The target was an anti-sigma factor antagonist from unclassified Candidatus Rokubacteria, or possibly one domain of that protein.

Target sequence: MEIAVRRESSLIIVDMAGEIDVNAVARIRDTLGDLTKAASPQIVVNLTGATYIDSSGLGILMAARREALKGGGRLALCGMTKDVRMVLELTRLNKFFEIYDDEATARARFT

Starting antibody Fv, numbered sequentially along each chain: VH: EVQLVESGGGLVQPGGSLRLSCAASGFTSSFRRVSWVRQAPGKGLEWVATINLRSGSTYYLDSVKGRFTISRDSSKNTLYLQMNSLRAEDTAVYYCAPGLGFPFAYWGQGTLVTVSS VL: DIQMTQSPSSLSASVGDRVTITCKASQNIYLQTAWYQQKPGKAPKTLIYLAESLHTGVPSRFSGSGSGTDFTLTISSLQPEDFATYFCLQHYSYPLTFGQGTKVEIK

In silico complex, binder last:
């Protein structure tokens, strides 16, 4: 699982690639933990490269979303593949996140 | 409908070996992780091993590392647990438990392994 | 390894009672917990995942709450079919670990 952070003015894009499962939790926790400490953090998690996600991965993303909201910011997901979206729908976790089809759409909503 | 049937349990002496099987049928193409979970008689649940069906990566409880091997035969939709160097503390009902977005979404009926002199 | 400590080990309650079972993690596990129900002689069934998400087909009298280290399973009005042992699980890191179980007896 690979994770990269892109900073663009007040907007933060976090690219995640590979399998987002229990093995990814520590890296995501550390990366998003730092980002959600900012005042009013504006975070888009780009899942274009994600090939798998489960409740272990979704749990740490939900925790990061909660921290962003506490700071007056927000966290959204974009670019989910059909397989990743299916897991969110089967677990009914899709309704807890702002979800956009792609990064461009997400950026438009954060401006 | 998902159906999971474990088999291969039985009575074995300490130091012996057994191979457990889990035959899966129904909606199985979405499984990405499958686990073995065990329960000693009158005791709680204990995770034993997990296999990542995409990468083949395996994960084990420390007390079974080097003795147990989780594997699969994708042509038969079958999961295996090869158990070597069995000990009395390995006595348990063994469940096959695939995940579907969350761990242990489905459970088989279990197969009993008894390790006794 | 992360330990999950359940309380109580067992309880007796009447039909209609509110039942609360707690699970305490030995470290912050955020939301990565699930709850299972096991009836005698049967395999476990999933009730709740991610601390509070109710699995499909689970009666609404079951609910979960918590984050961090302290988690709760609640049965708002106990029914005779709720006689079972309940287990929490953490799936924050390997090895995956269960609580020791809570046996609920109905009188």
């Amino acid at each position: 699982m690979e994770i990269a952070v892109r900073r663009e003015s007040s907007l933060i894009i976090v690219d995640m690639a590979g399998e987002i499962d229990v093995n990814a939790v520590a890296r995501i926790r550390d990366t998003l933990g730092d980002l959600t400490k900012a005042a009013s953090p504006q975070i888009v998690v780009n899942l274009t490269g994600a090939t798998y996600i489960d409740s272990s991965g979704l749990g740490i993303l939900m925790a990061a979303r909660r921290e962003a909201l506490k700071g007056g910011g927000r966290l959204a997901l974009c670019g989910m593949t059909k397989d990743v979206r299916m897991v969110l729908e089967l677990t009914r976790l899709n309704k807890f996140f702002e979800i956009y089809d792609d990064e461009a759409t997400a950026r438009a909503r954060f401006t | 409908e998902v159906q999971l049937v474990e088999s291969g349990g039985g009575l074995v002496q300490p130091g012996g070996s057994l191979r457990l099987s889990c035959a899966a049928s129904g909606f199985t193409s979405s499984f990405r992780r499958v686990s073995w979970v065990r329960q000693a008689p009158g005791k709680g649940l204990e995770w034993v091993a997990t296999i990542n069906l995409r990468s083949g990566s395996t994960y084990y409880l420390d007390s079974v590392k080097g003795r147990f091997t989780i594997s699969r035969d994708s042509s038969k939709n079958t999961l295996y647990l090869q158990m070597n160097s069995l000990r009395a503390e390995d006595t348990a009902v063994y469940y096959c438990a695939p995940g579907l977005g969350f761990p242990f979404a489905y459970w088989g009926q279990g197969t009993l392994v008894t390790v006794s002199s | 390894d992360i330990q999950m400590t359940q309380s109580p080990s067992s309880l007796s309650a009447s039909v209609g009672d509110r039942v609360t079972i707690t699970c305490k993690a030995s470290q912050n596990i955020y939301l990565q917990t699930a709850w299972y129900q096991q009836k005698p002689g049967k395999a476990p069934k999933t009730l709740i995942y991610l601390a509070e998400s109710l699995h499909t087909g689970v009666p609404s009298r079951f609910s979960g709450s918590g984050s961090g280290t302290d988690f709760t399973l609640t049965i708002s009005s106990l029914q005779p079919e709720d006689f079972a042992t309940y287990f929490c699980l953490q799936h924050y890191s390997y090895p995956l670990t269960f609580g020791q179980g809570t046996k609920v007896e109905i009188k």

All structures and binding outcomes described here were computed, and none was measured.

## Round 1: heavy-chain A105D

The predicted outcome of heavy-chain A105D was a large loss of binding relative to the parent, here the starting design. Neither side chain at this CDR-H3 position made steady contact with the target. Elsewhere, heavy-chain R33 gave up its salt bridges to target E19 and D21 and its contact with target Y52, pairing with target D54 instead. The new charge may have disturbed the loops indirectly, and the substitution was discarded.

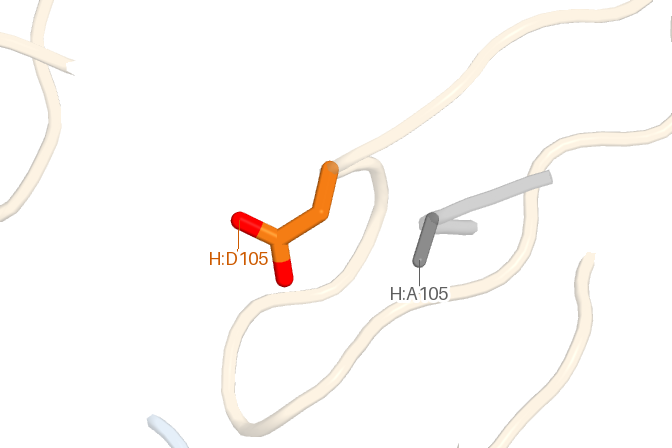
Heavy-chain A105D, with the old side chain in gray and the new one in orange; target residues, blue in the close-ups, are too distant to appear here. The close-ups each come from a single predicted structure, whose polar contacts are dashed; the text counts only contacts that most of the models share.

## Round 2: light-chain Y92F

For light-chain Y92F, the prediction was greatly weakened binding. In the parent, this CDR-L3 tyrosine lay against target V25 and hydrogen-bonded to target R29. Phenylalanine kept the ring without the hydroxyl, and the variant could not be placed reliably on the target. This suggested that the polar tip mattered, although no dependable structure was available to confirm it. The tyrosine was retained.

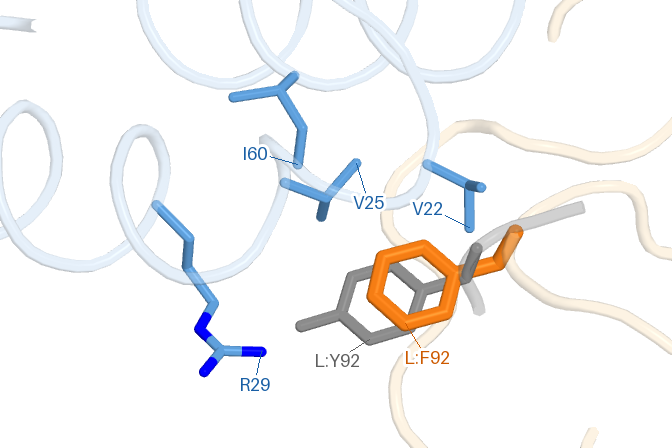
Light-chain Y92F, shown with target V22, V25, R29 and I60.

## Round 3: light-chain H55D

The binder bearing light-chain H55D was predicted to hold the target better than the parent did. The CDR-L2 histidine had no steady target contact, whereas the aspartate just reached target R92. A negative charge near that arginine may have been favorable, but so slight a contact explained the gain only in part. This variant became the parent.

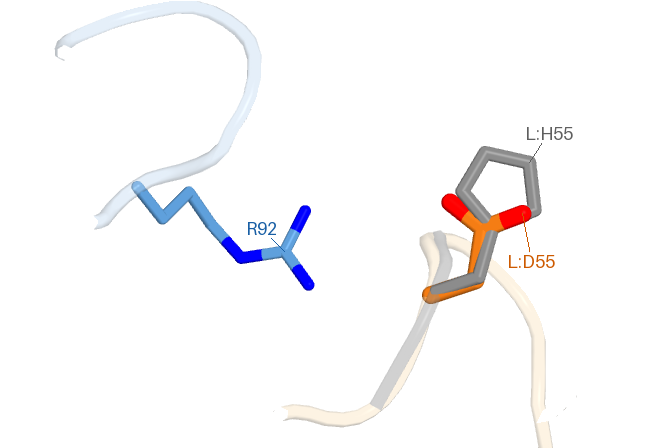
Light-chain H55D, shown with target R92.

## Round 4: light-chain Y30S

With light-chain Y30S in place, predicted binding fell sharply. The CDR-L1 tyrosine had covered target R29, I60 and A63, a helical surface where a broad ring could shield nonpolar atoms from water. Serine was probably too small to do the same, and the variant yielded no trustworthy binding arrangement. It was set aside.

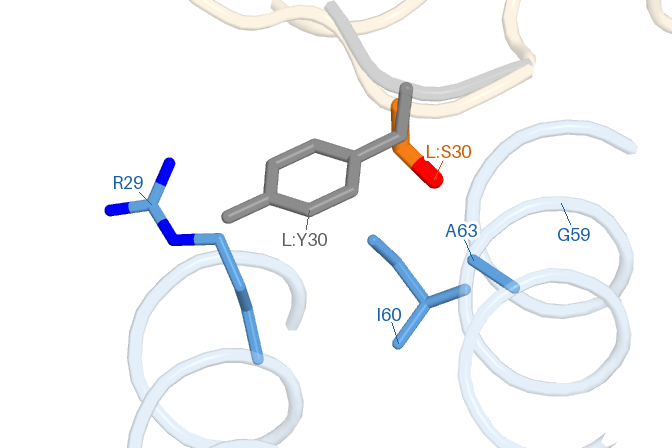
Light-chain Y30S, shown with target R29, G59, I60 and A63.

## Round 5: heavy-chain R33N + N52S and light-chain L31I

There was reason to expect that heavy-chain R33N + N52S, together with light-chain L31I, would make binding much weaker. In the parent, heavy-chain R33 of CDR-H1 formed salt bridges with target E19 and D21 and touched target Y52. Heavy-chain N52 of CDR-H2 hydrogen-bonded to the same glutamate, while light-chain L31 of CDR-L1 rested on target M62 and R66.

The variant's position on the target was left uncertain. Removing a positive charge and shortening a hydrogen-bonding partner beside one acidic patch was a plausible cause, but the substitutions could not be judged separately. None was kept.

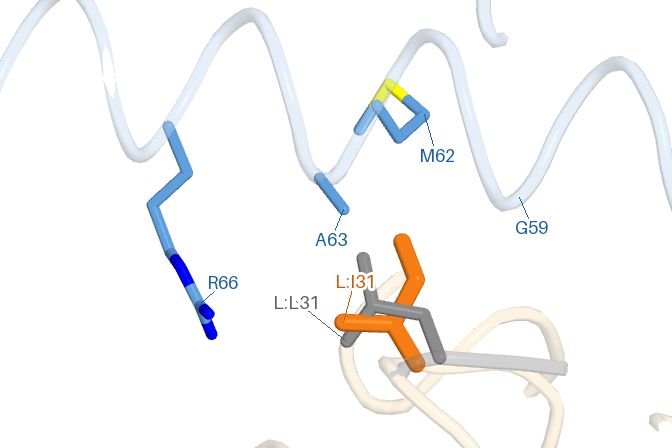
Light-chain L31I, shown with target G59, M62, A63 and R66.

## Round 6: light-chain S53F

The computed outcome of light-chain S53F was a gain in binding. The CDR-L2 serine had only grazed target L93, while phenylalanine lay against target M62, L93 and F96. A large aromatic side chain suited this hydrophobic cluster, and burying it probably accounted for the improvement. Light-chain L50 lost its own contact with target L93, and heavy-chain R54 gained a hydrogen bond to target T51. The substitution joined light-chain H55D in the parent.

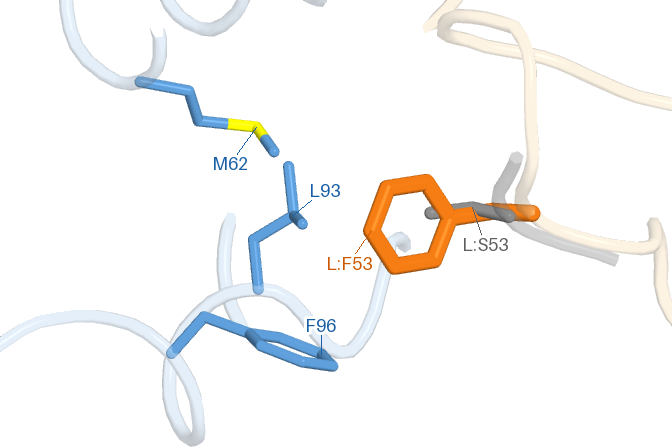
Light-chain S53F, shown with target M62, L93 and F96.

## Round 7: light-chain Y94R

Light-chain Y94R left the binding prediction essentially unchanged. Like the CDR-L3 tyrosine it replaced, arginine leaned on target V22, as its long aliphatic stem allowed. It also hydrogen-bonded to target N23, but heavy-chain Y59 stopped packing against that residue. The gain and loss may have canceled, and the parent was retained.

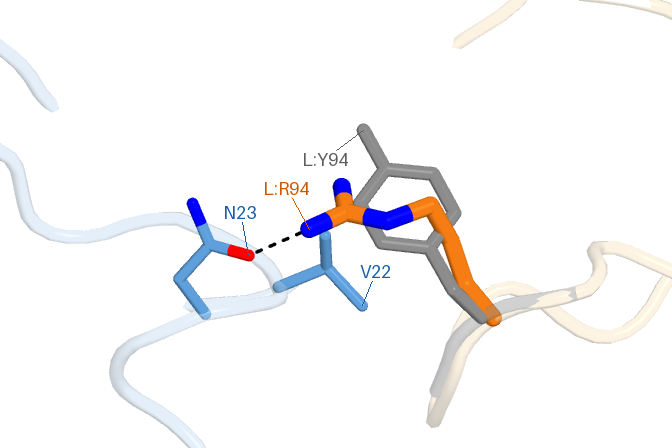
Light-chain Y94R, shown with target V22 and N23.

## Round 8: heavy-chain L100I

The binder bearing heavy-chain L100I was expected to bind far less well than the parent. Leucine in CDR-H3 had packed against target L90, whereas isoleucine only brushed target D54, S55 and L90. Heavy-chain F27 picked up a contact with target L90, but heavy-chain R33 left target E19, D21 and Y52 for D54 and S56. In this parent, moving the side-chain branch closer to the backbone apparently changed how the heavy chain was seated. The substitution was dropped.

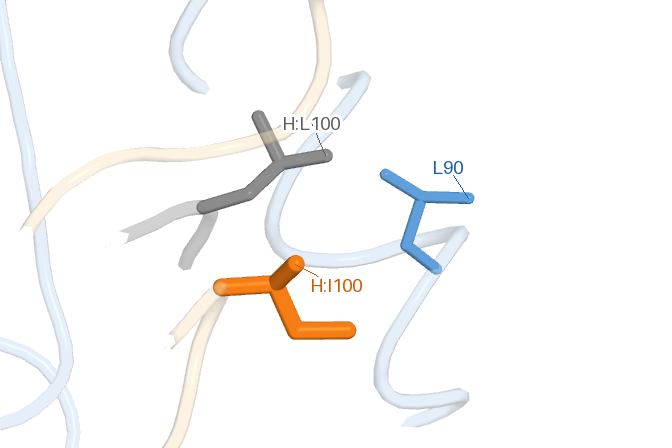
Heavy-chain L100I, shown with target L90.

## Round 9: light-chain F53L

With light-chain F53L in place, modelled binding dropped steeply. Leucine still reached target L93 and F96 but missed M62. Across the interface, heavy-chain R33 again exchanged its salt bridges to target E19 and D21 for one to D54. Hydrophobicity alone therefore seemed insufficient at this light-chain position, where the ring's size and shape may have helped set the orientation of the Fv. Phenylalanine stayed.

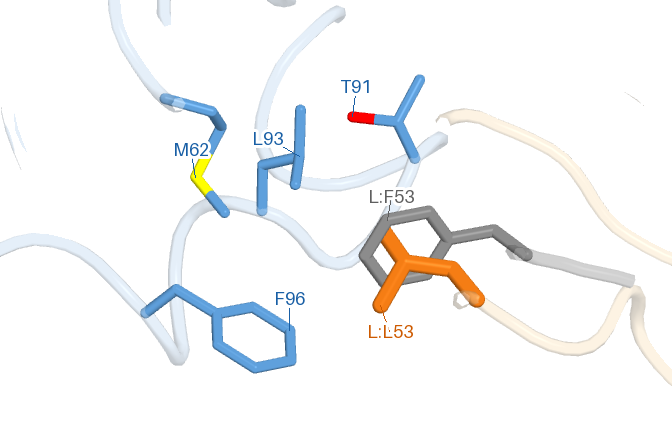
Light-chain F53L, shown with target M62, T91, L93 and F96.

## Round 10: heavy-chain S30V + F104K and light-chain Q32I

There was reason to expect stronger binding from heavy-chain S30V + F104K combined with light-chain Q32I. In CDR-H1, the serine had scarcely met target M86, while valine packed against target M86 and L90 and made a backbone hydrogen bond to target Y52. In CDR-H3, lysine reached target L90, presumably with its aliphatic stem, where phenylalanine had made no steady contact. In CDR-L1, isoleucine gave up glutamine's hydrogen bond to the backbone of target S56, kept the packing against target S56 and G59, and extended it to I60.

Heavy-chain F31 also met target L90, and heavy-chain R32 gained a salt bridge to target E19 and a hydrogen bond to the backbone of target T51. In exchange, heavy-chain L100 left target L90, and heavy-chain R54 and G101 lost some hydrogen bonding. Wider nonpolar coverage may have driven the gain, though no single substitution could be credited. All three entered the parent.

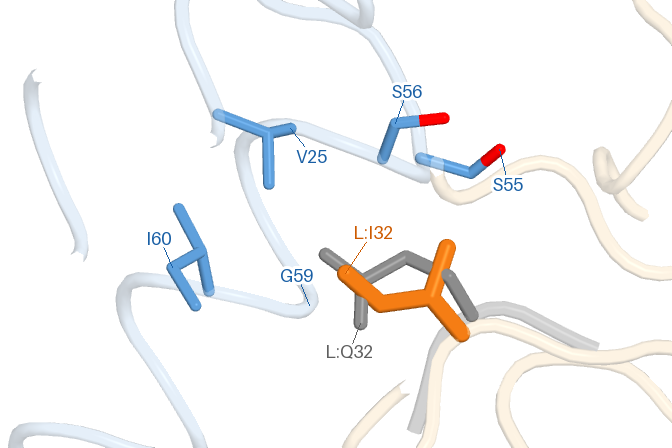
Light-chain Q32I, shown with target V25, S55, S56, G59 and I60.

## Round 11: light-chain Y92W

Light-chain Y92W resulted in a large predicted loss of binding. Tryptophan preserved the contact with target V25 but not the hydrogen bond to target R29. Heavy-chain R33 also lost its salt bridge to target E19, and new packing by heavy-chain F102 and light-chain F53 evidently did not compensate. Together with round 2, this suggested that the site needed the tyrosine hydroxyl as well as an aromatic ring. The parent stood.

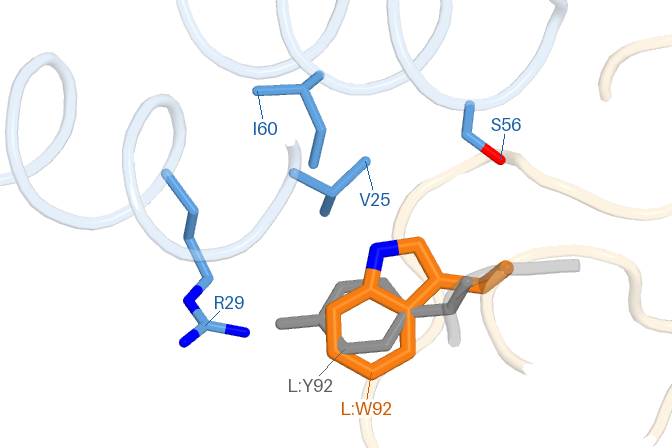
Light-chain Y92W, shown with target V25, R29, S56 and I60.

## Round 12: heavy-chain R33S and light-chain D55I + H91Q

Heavy-chain R33S with light-chain D55I + H91Q was computed to weaken binding. The serine could not replace the salt bridges to target E19 and D21 and merely skimmed target Y52. The isoleucine lost aspartate's slight contact with target R92. In CDR-L3, histidine had packed against target S55 and hydrogen-bonded to target S56, while glutamine only brushed these residues and target V22. Each substitution removed a plausible polar interaction, so the loss could not be assigned to one. The set was discarded.

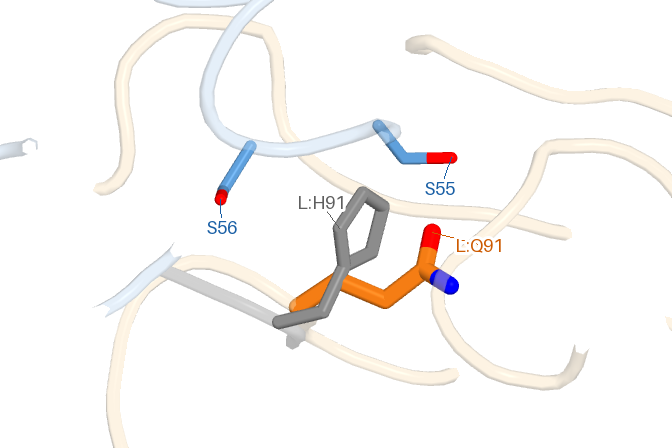
Light-chain H91Q, shown with target S55 and S56.

## Round 13: heavy-chain N52I

The binder bearing heavy-chain N52I was predicted to grip the target less well than the parent. Isoleucine traded asparagine's hydrogen bond to target E19 for packing against target Y52. Heavy-chain V30 and R32 also lost their hydrogen bonds to the target's T51–Y52 loop, although heavy-chain R33 gained one to target S56. A hydrogen-bond donor appeared to suit this acidic neighborhood better than a nonpolar group, and asparagine was kept.

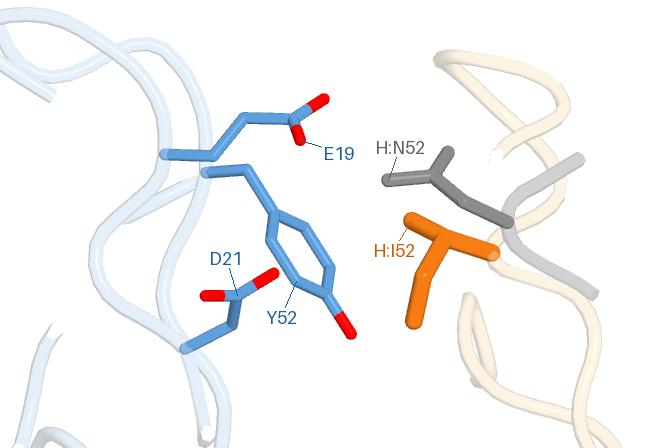
Heavy-chain N52I, shown with target E19, D21 and Y52.

## Round 14: light-chain I32D

With light-chain I32D in place, computed binding declined greatly. Aspartate hydrogen-bonded to target S55 but abandoned the packing against target S56, G59 and I60, and heavy-chain R33 lost its salt bridge to target E19. Both glutamine and isoleucine had covered this stretch of helix, so the likely difficulty was a short, charged side chain that was costly to strip of water. The substitution was not adopted.

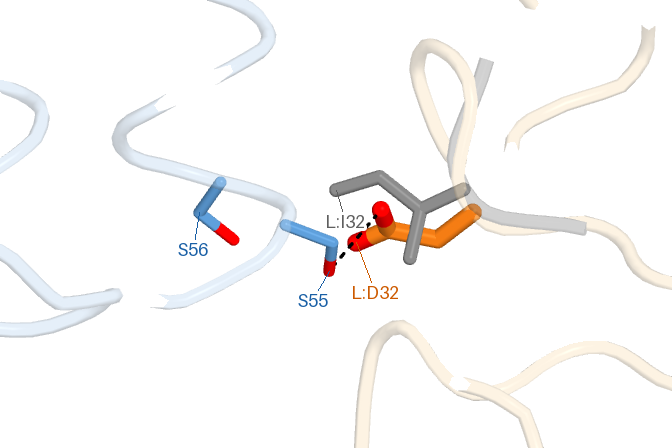
Light-chain I32D, shown with target S55 and S56, with the parent binder superimposed on the new pose.

## Round 15: heavy-chain Y59R + L100I + P103D

There was reason to expect that heavy-chain Y59R + L100I + P103D would make binding neither stronger nor weaker. In CDR-H2, arginine kept the hydrogen bond to target N23 but lost tyrosine's packing there. In CDR-H3, aspartate exchanged proline's contacts with target L90 and T91 for a salt bridge to target R92, and the neighboring heavy-chain K104 left target L90.

Isoleucine, like leucine in this parent, only grazed target S55. The predicted penalty of round 8 may have been absent because leucine no longer engaged target L90, or the other substitutions may have masked it. The parent was retained.

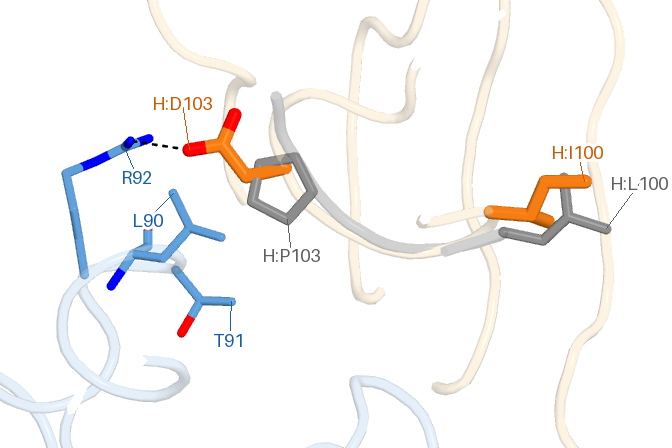
Heavy-chain L100I + P103D, shown with target L90, T91 and R92.

## The final design

The best design was the parent established in round 10, carrying heavy-chain S30V + F104K and light-chain Q32I + S53F + H55D. It was predicted to bind far better than the starting design, and its interface was modelled with confidence.

Final sequence: VH: EVQLVESGGGLVQPGGSLRLSCAASGFTSVFRRVSWVRQAPGKGLEWVATINLRSGSTYYLDSVKGRFTISRDSSKNTLYLQMNSLRAEDTAVYYCAPGLGFPKAYWGQGTLVTVSS VL: DIQMTQSPSSLSASVGDRVTITCKASQNIYLITAWYQQKPGKAPKTLIYLAEFLDTGVPSRFSGSGSGTDFTLTISSLQPEDFATYFCLQHYSYPLTFGQGTKVEIK

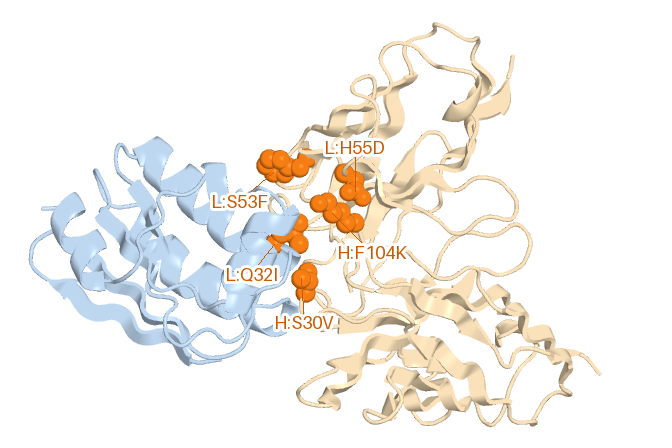
The final complex, with the target in pale blue, the binder in pale orange and the side chains that differ from the start as orange spheres.

## What the target favored

The predictions favored positive charge and hydrogen-bond donors opposite target E19 and D21, supplied by heavy-chain R32, R33 and N52. Loss of the salt bridge between heavy-chain R33 and target E19 repeatedly accompanied weaker predicted binding, even when the substitution lay elsewhere.

On the target's hydrophobic surfaces, they favored an aromatic ring at light-chain 53 against target L93 and F96, and tyrosine at light-chain 30 across target R29, I60 and A63. Light-chain 92 fared best as tyrosine, which could both cover target V25 and hydrogen-bond to target R29. Aspartate at light-chain 55, near target R92, was also preferred to histidine. Support was less direct, coming only from combined substitutions, for nonpolar packing from heavy-chain 30 and 104 around target M86 and L90, isoleucine at light-chain 32 over target G59 and I60, and histidine at light-chain 91 beside target S55 and S56.

The predictions argued against shrinking the aromatic residues at light-chain 30 and 53, placing aspartate at light-chain 32 or heavy-chain 105, and replacing the polar partners of target E19. New polar contacts to target N23 or R92 brought no net predicted gain when packing was given up alongside them.